The target is a protein tyrosine phosphatase family protein from Nevskiaceae; the sequence may be one domain of it.

Target sequence: MPSLISYVHISNTIATAGQPQAEHFALLARAGYKTVINLAVPTSSNFMPNEVEHCAQQGLDYIHLPVAWNNPTREDFEKFVTAMKSLSDSKSFIHCALNKRVSVFVFLYRVIELGETVEVASQEPQQIWAPNEIWSKFKHDMLAGFKP

Starting nanobody: QVQLVETGGGLVQAGGSLRLSCAASGRSLSDFAMAWFRQAPGTEREFVALININGYTEYADSVKGRFVISRDNDKNMAYLQMNSLKSEDTAIYYCGAKDPYNDSEVIGPSGIDYWGQGTQVTVSS

Every structure and every effect on binding described here comes from a structure prediction model; these are presumably reasonable guesses, and nothing has been measured.

### Asn52→Asp + Ser104→Gln

What happens if Asn52 in CDR2 becomes Asp while Ser104 in CDR3 becomes Gln? In the starting design, the Asn52 side chain packs against target Ser45 and hydrogen-bonds to the backbone of target Phe47. Ser104 rests on target Trp69.

The mutant ranks far lower, so the starting design remains the working design. The model finds no placement it trusts, leaving no new contacts to read. One plausible reason is that Asp brings a negative charge to a spot where a neutral side chain was bonding well, but the Gln edit could share the blame.

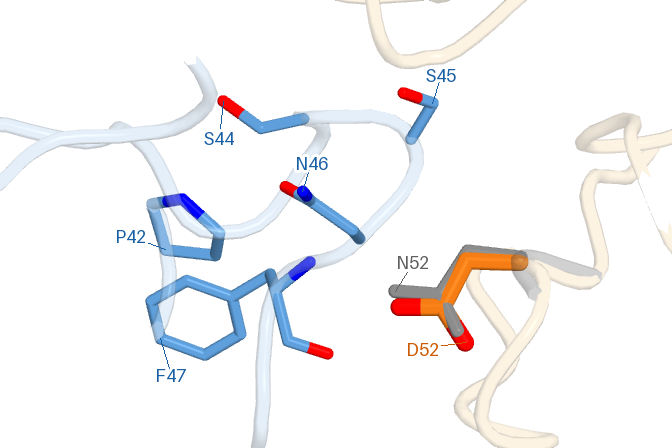
Asn52→Asp, laid onto the earlier design's pose, with the old side chain gray, the new one orange and target residues Pro42, Ser44, Ser45, Asn46 and Phe47 blue. These views use one predicted model apiece and draw its polar contacts as dashes; some don't hold up in repeat predictions, and the text doesn't count them.

### Asn52→Trp + Asn54→Arg

Can CDR2 take two much larger side chains? This mutant puts Trp at 52 and Arg at 54. Asn52 has the contacts just described, and the Asn54 side chain hydrogen-bonds to the backbone of target Asn46 and Phe47.

The pair is predicted to be strongly damaging, and the working design is unchanged. Again the binding pose is unreliable. Both edits replace a compact polar side chain with a bulky one, so crowding is a fair inference, though the two effects cannot be separated.

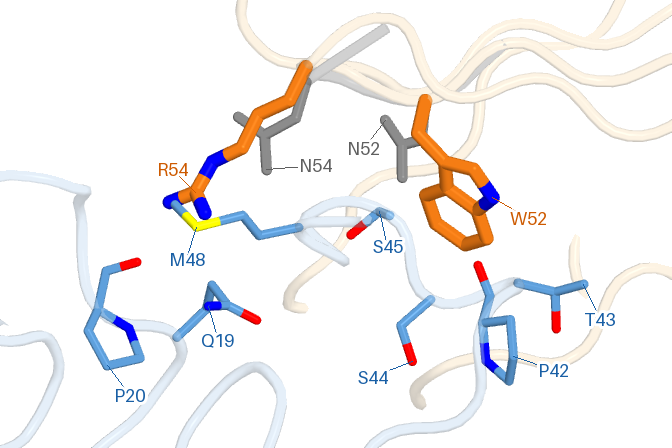
Asn52→Trp and Asn54→Arg, laid onto the earlier design's pose, near target residues Gln19, Pro20, Pro42, Thr43, Ser44, Ser45 and Met48.

### Asn52→Arg

What does position 52 do when it is edited alone? Arg is long and positively charged; the Asn it replaces packs on target Ser45 and bonds to the backbone of Phe47.

Computed binding goes down, plainly though not drastically, and Asn52 stays. The model gives no dependable pose. With no second edit to confuse matters, the loss belongs to this position: Arg's size, its charge or both probably suit the site less well than Asn.

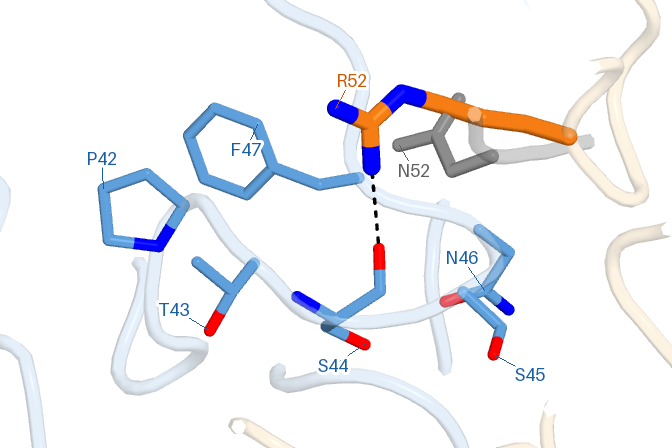
Asn52→Arg beside target residues Pro42, Thr43, Ser44, Ser45, Asn46 and Phe47.

### Tyr101→Gln + Asp103→Trp + Glu105→Ile

How much change can CDR3 absorb at once? Tyr101 makes a hydrogen bond through its own backbone to target Lys100. Asp103 packs on target Trp69 and forms a salt bridge with target Arg101, while Glu105 packs on target Val41. The edits bring in Gln, Trp and Ile respectively.

The mutant ranks far lower and is set aside. Its interface cannot be read with confidence. Two acidic side chains disappear next to a basic patch of the target, which may contribute, but three simultaneous edits hide the main cause.

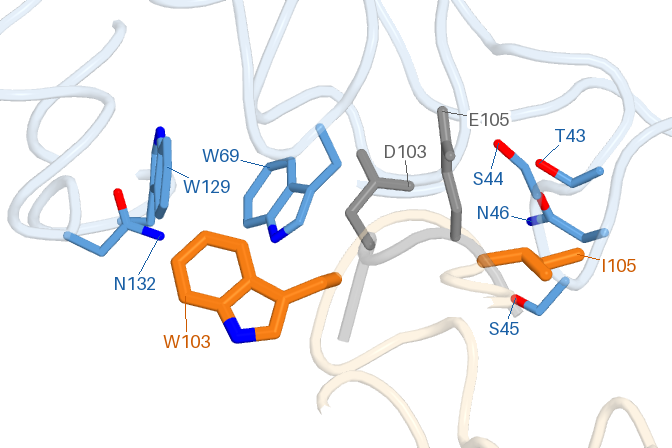
Asp103→Trp and Glu105→Ile, laid onto the earlier design's pose, with target residues Thr43, Ser44, Ser45, Asn46, Trp69, Trp129 and Asn132.

### Asn52→Tyr + Asp103→Ile

Would an aromatic ring at 52 and a greasy side chain at 103 serve better? The edits replace Asn52, with its contacts to target Ser45 and Phe47, and Asp103, with its packing on Trp69 and salt bridge to Arg101.

The answer is a large predicted loss, and the working design stands. No trustworthy pose emerges. Tyr is much larger than Asn, and Ile cannot carry Asp's charge; either change could matter, and this mutant doesn't say which matters more.

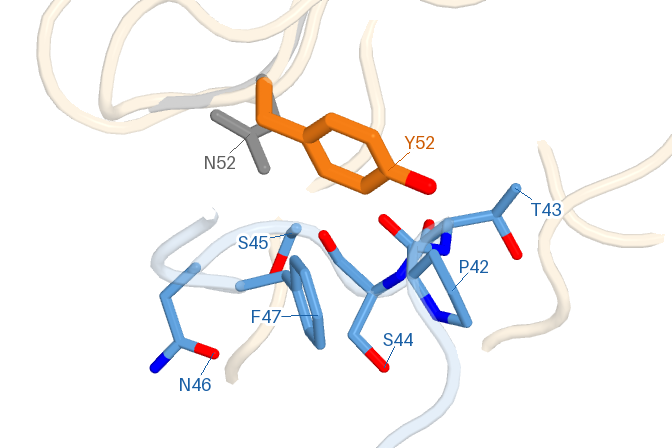
Asn52→Tyr, laid onto the earlier design's pose, with target residues Pro42, Thr43, Ser44, Ser45, Asn46 and Phe47.

### Tyr56→Trp + Ser104→Lys + Ser110→Arg

What if the edge of the interface gains a larger ring and two positive charges? Tyr56 in CDR2 packs on target Pro49, Ser104 touches target Trp69, and Ser110 in CDR3 only grazes target Asn70.

This mutant ranks lower, and none of its edits is kept. The predicted pose is too uncertain to show what the new side chains do. Lys and Arg add positive charge to a binder facing target Lys100 and Arg101, so repulsion is possible, but Trp56 is not cleared either.

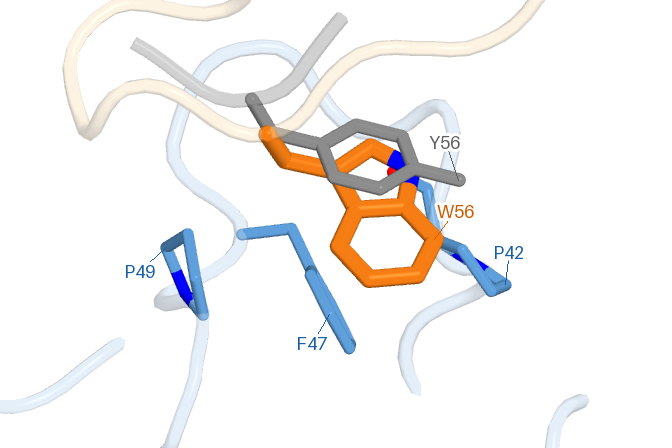
Tyr56→Trp beside target residues Pro42, Phe47 and Pro49.

### Ala33→Arg + Ser104→Gly

Is there room for a long side chain at 33? Ala33, in CDR1, packs its small side chain on target Ser45. The same mutant trims Ser104, which touches target Trp69, to Gly.

Computed binding goes down, and Ala33 and Ser104 both remain. No firm pose is found. Arg is far bulkier than Ala, so a crowding problem near Ser45 is a reasonable guess, with Gly104's share unknown.

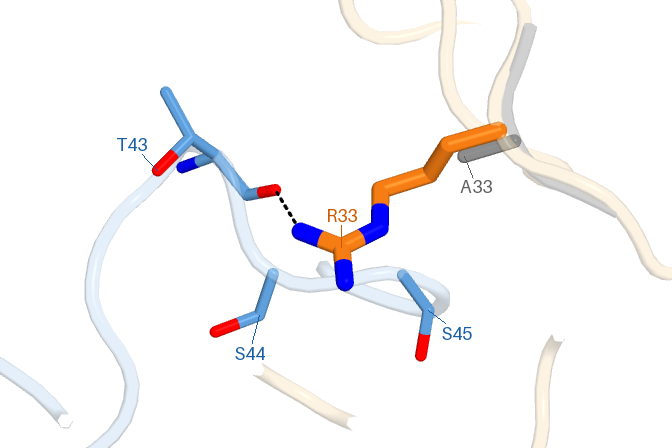
Ala33→Arg beside target residues Thr43, Ser44 and Ser45.

### Ser104→Gly + Ile107→Asn

Gly104 appears again, now with a different partner. What does it do alongside Asn at 107? Ser104 still packs on target Trp69, and Ile107, also in CDR3, packs on target Thr43.

The mutant ranks far higher and becomes the working design. Gly104 now has only slight contact with Trp69, while Asn107 keeps the packing on Thr43. Elsewhere, Tyr56 reaches Phe47, Tyr101 packs on target Ile5, and Asp103 forms a salt bridge with Lys100. A polar Asn may suit Thr43 better than greasy Ile, but the gain belongs to the pair.

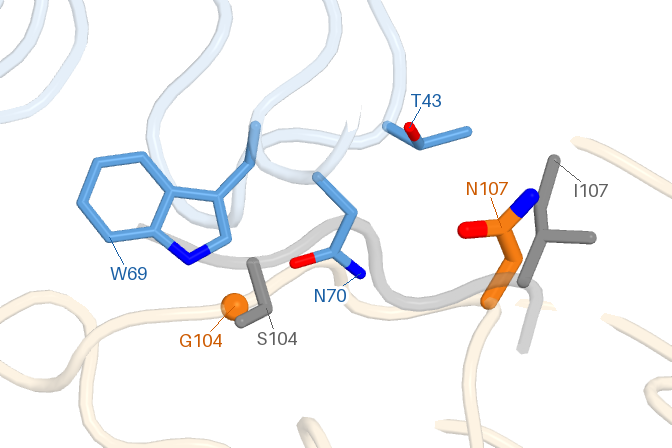
Ser104→Gly and Ile107→Asn beside target residues Thr43, Trp69 and Asn70.

### Asp103→Ala + Asn107→Ser

Does the working design need the charge at 103? Asp103 packs on target Trp69 and pairs with Lys100; Asn107 packs on Thr43. The edits shorten both side chains.

The pair is predicted to be tolerated, with essentially no change in rank, so the working design is kept. Ala103 still packs on Trp69 and Ser107 on Thr43, though the Lys100 salt bridge is gone, as are Glu105's packing on Thr43 and its salt bridge with Arg101. The retained packing may offset those losses.

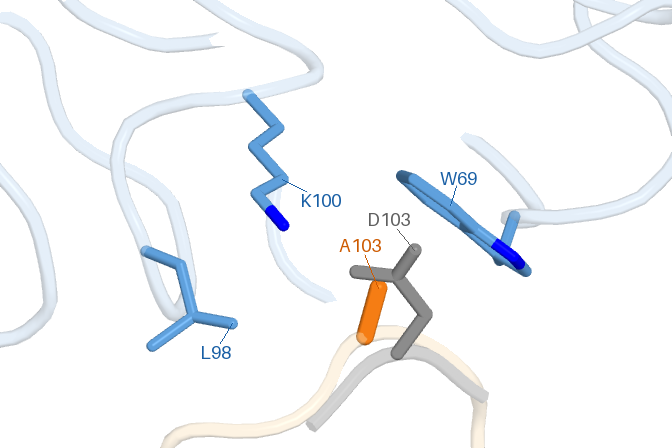
Asp103→Ala beside target residues Trp69, Leu98 and Lys100.

### Asn54→Ile

Can a greasy side chain replace one that hydrogen-bonds? Asn54's side chain bonds to the backbone of target Asn46 and Phe47, and Ile cannot do the same.

The mutant ranks level with the working design and is not carried forward. Ile54 packs on target Met48 instead, and Asp103 shifts its salt bridge from Lys100 to Arg101. A likely reading is a trade: hydrophobic contact with Met48 makes up for the lost hydrogen bonds.

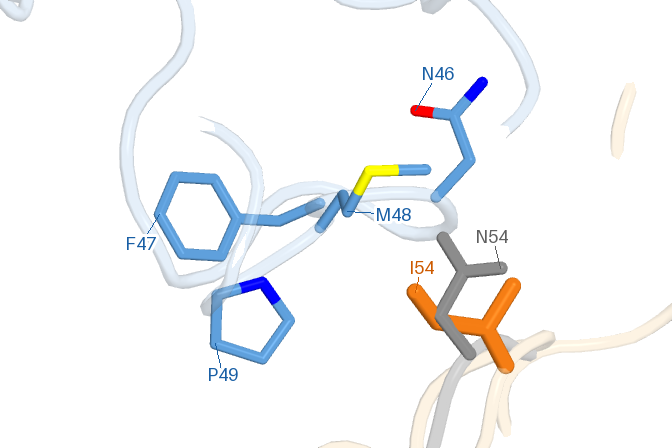
Asn54→Ile beside target residues Asn46, Phe47, Met48 and Pro49.

### Ala33→Asn + Asn52→Gln + Glu105→Ile

What if three contact positions change together? Ala33 packs on target Ser45. Asn52 also packs there and its side chain bonds to the backbone of Ser44 and Phe47. Glu105 packs on Val41, Thr43 and Trp69, hydrogen-bonds to Thr43 and pairs with Arg101.

Computed binding goes down sharply, and all three original residues stay. The pose is not dependable. Ile cannot reproduce Glu105's charged and polar contacts, which may explain part of the loss; the other two edits remain possible contributors.

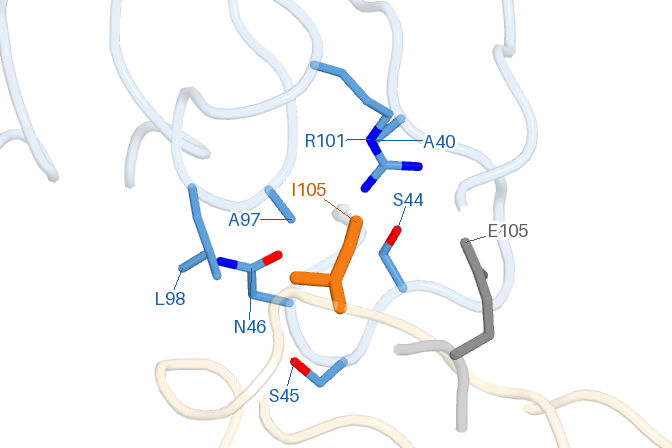
Glu105→Ile, laid onto the earlier design's pose, with target residues Ala40, Ser44, Ser45, Asn46, Ala97, Leu98 and Arg101.

### Asp103→Tyr

Since Asp103 lies against target Trp69, would an aromatic ring do more there? This edit stands alone, exchanging Asp's packing on Trp69 and salt bridge with Lys100 for whatever Tyr can offer.

It is predicted to be highly damaging, and Asp103 is retained. Tyr103 does pack on Trp69, but the Lys100 salt bridge disappears and Glu105 loses its own with Arg101. Ala, also uncharged, was tolerated here alongside Ser107, so Tyr's bulk is a likelier culprit than the missing charge alone.

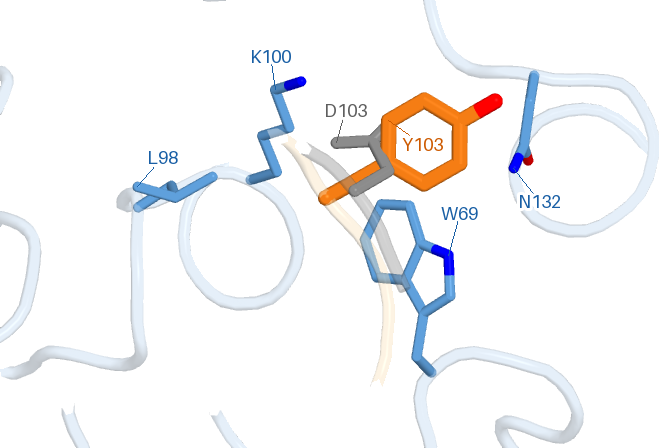
Asp103→Tyr beside target residues Trp69, Leu98, Lys100 and Asn132.

### Gly55→Asp + Gly104→Ser + Asn107→Pro

What follows from changing two glycines and putting Pro at 107? Gly55 in CDR2 has no steady contact with the target, Gly104 lightly touches Trp69, and Asn107 packs on Thr43.

The mutant ranks far lower, leaving the working design as it was. Its pose is not resolved with confidence. Pro is rigid and lacks Asn's polar side chain, so it may fit poorly at 107, but neither glycine edit can be ruled out.

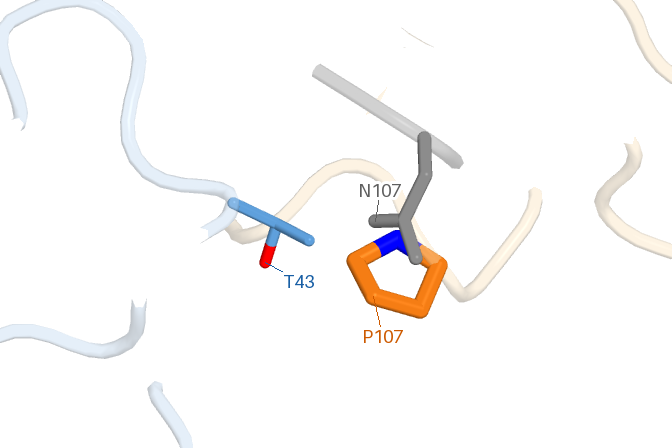
Asn107→Pro beside target residue Thr43.

### Tyr56→Ile + Val106→Ile

Does position 56 need its ring? Tyr56 packs on target Pro42, Phe47 and Pro49. Val106 in CDR3 packs on Ser45 and pairs backbone to backbone with Thr43. Both become Ile.

Rank barely moves, and the working design is retained. Ile56 keeps Phe47 and Pro49 but not Pro42; Ile106 keeps the backbone pairing but not the Ser45 packing. Preserving most of these contacts probably explains why the pair is tolerated.

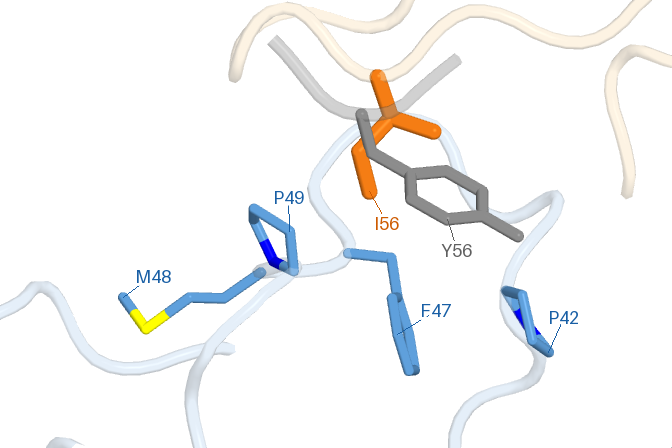
Tyr56→Ile beside target residues Pro42, Phe47, Met48 and Pro49.

### Pro100→Val

What can a single edit near the start of CDR3 do? Pro100 makes only light contact with target Ser45 and Leu98. Val is similar in size and also nonpolar, but less rigid.

This mutant ranks higher and becomes the working design. Val100 packs properly on Ser45, and Asp103 adds packing on Lys100, although Glu105 loses its Thr43 packing and its Arg101 salt bridge. The fuller contact at 100 is a plausible source of the gain.

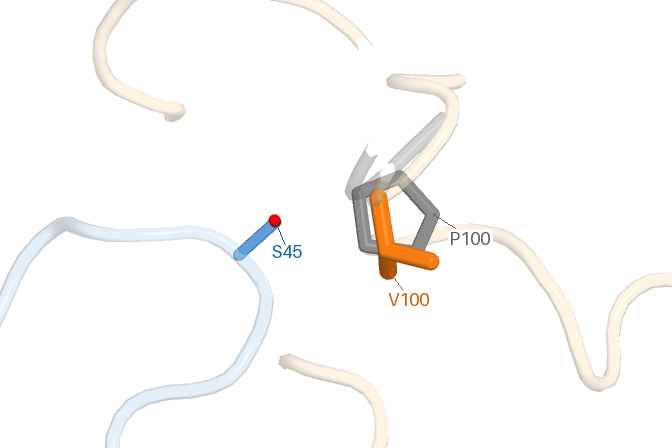
Pro100→Val beside target residue Ser45.

### Tyr56→Gln + Asp99→Ser + Asn102→Ser

Can a polar chain take over from Tyr56 while two CDR3 residues are simplified? Tyr56 packs on target Pro42, Phe47 and Pro49. Asp99 brushes Ser45, and Asn102 brushes Leu98.

The combination is predicted to be advantageous, and it is carried forward as the working design. Gln56 touches the same three residues, and both serines keep their light contacts. Asn52 regains a side-chain bond to the backbone of Ser44 and Glu58 packs on Pro42, while Asn54 loses its bond to Phe47. These modest shifts don't show which edit helps.

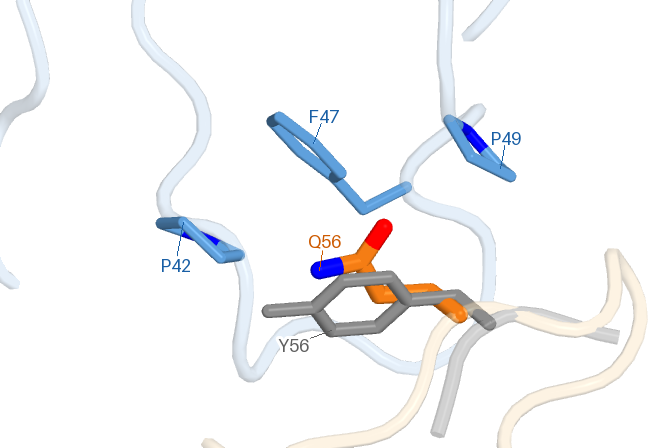
Tyr56→Gln beside target residues Pro42, Phe47 and Pro49.

### Gln56→Tyr + Asn107→Gly

What if Tyr returns at 56 while 107 loses its side chain? Gln56 packs on target Pro42, Phe47 and Pro49; Asn107 packs on Thr43.

The mutant ranks far lower, and the working design holds. Tyr56 covers the same three residues, but Gly107 hardly reaches Thr43. Asn54 recovers its bond to Phe47 and Glu105 its salt bridge with Arg101, while Glu58 leaves Pro42. The weakened Thr43 contact may matter, yet the contacts don't fully explain so large a drop.

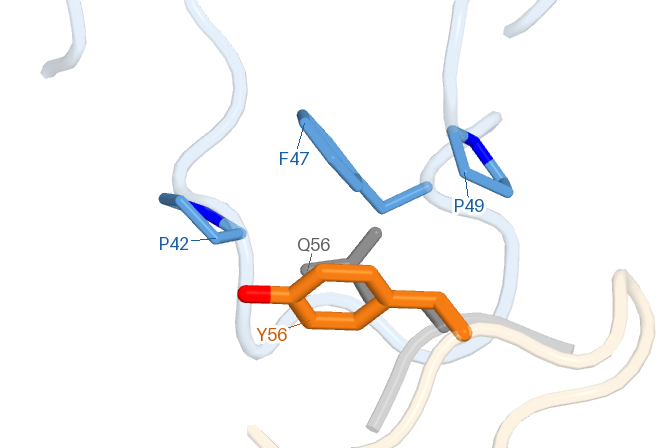
Gln56→Tyr beside target residues Pro42, Phe47 and Pro49.

### The design that emerges

The best design overall is the one carrying Gly104, Asn107, Val100, Gln56, Ser99 and Ser102. It ranks far higher than the starting nanobody, and its interface is predicted with confidence.

Final nanobody: QVQLVETGGGLVQAGGSLRLSCAASGRSLSDFAMAWFRQAPGTEREFVALININGQTEYADSVKGRFVISRDNDKNMAYLQMNSLKSEDTAIYYCGAKSVYSDGEVNGPSGIDYWGQGTQVTVSS

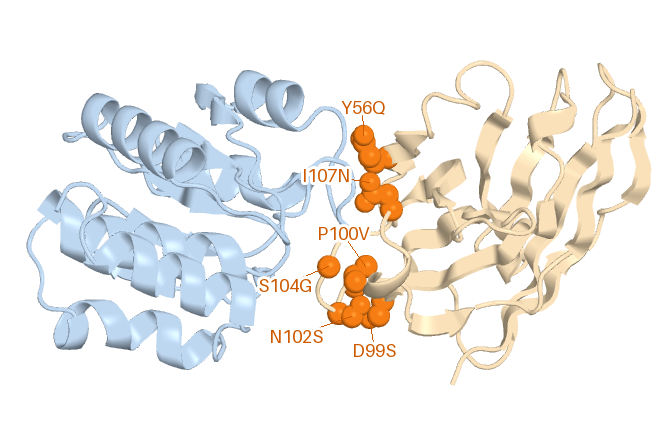
The whole final complex, with the target pale blue, the binder pale orange and the side chains that differ from the start shown as orange spheres.

### What this target wants from a binder

The predictions favor a binder that lines the target's 41–49 loop with compact, mostly polar side chains and meets Trp69 and Lys100 with CDR3.

In CDR2, Asn52 is the residue to keep. Its side chain bonds to the target's backbone, Arg alone ranks lower, and Asp, Trp, Tyr and Gln all appear in mutants that fall far, though always with other edits. Position 54 is more flexible: Asn can bond to the backbone, or Ile can pack on Met48. Position 56 should cover Phe47 and Pro49; Gln is in the best design, but its separate benefit is unproven. Ala33 should probably stay small.

In CDR3, Val100 is favored over Pro for its packing on Ser45. Position 103 suits Asp, and Ala is tolerated in combination, but a large Tyr is predicted to be damaging. Glu105 is worth keeping for its polar contacts; both mutants with Ile there rank far lower, though neither isolates it. Val106 supplies backbone pairing with Thr43, which Ile also preserves. At 107, a small polar side chain such as Asn looks best, Ser seems acceptable, and Gly and Pro are doubtful. Gly104 works alongside Asn107, but its own contribution remains open.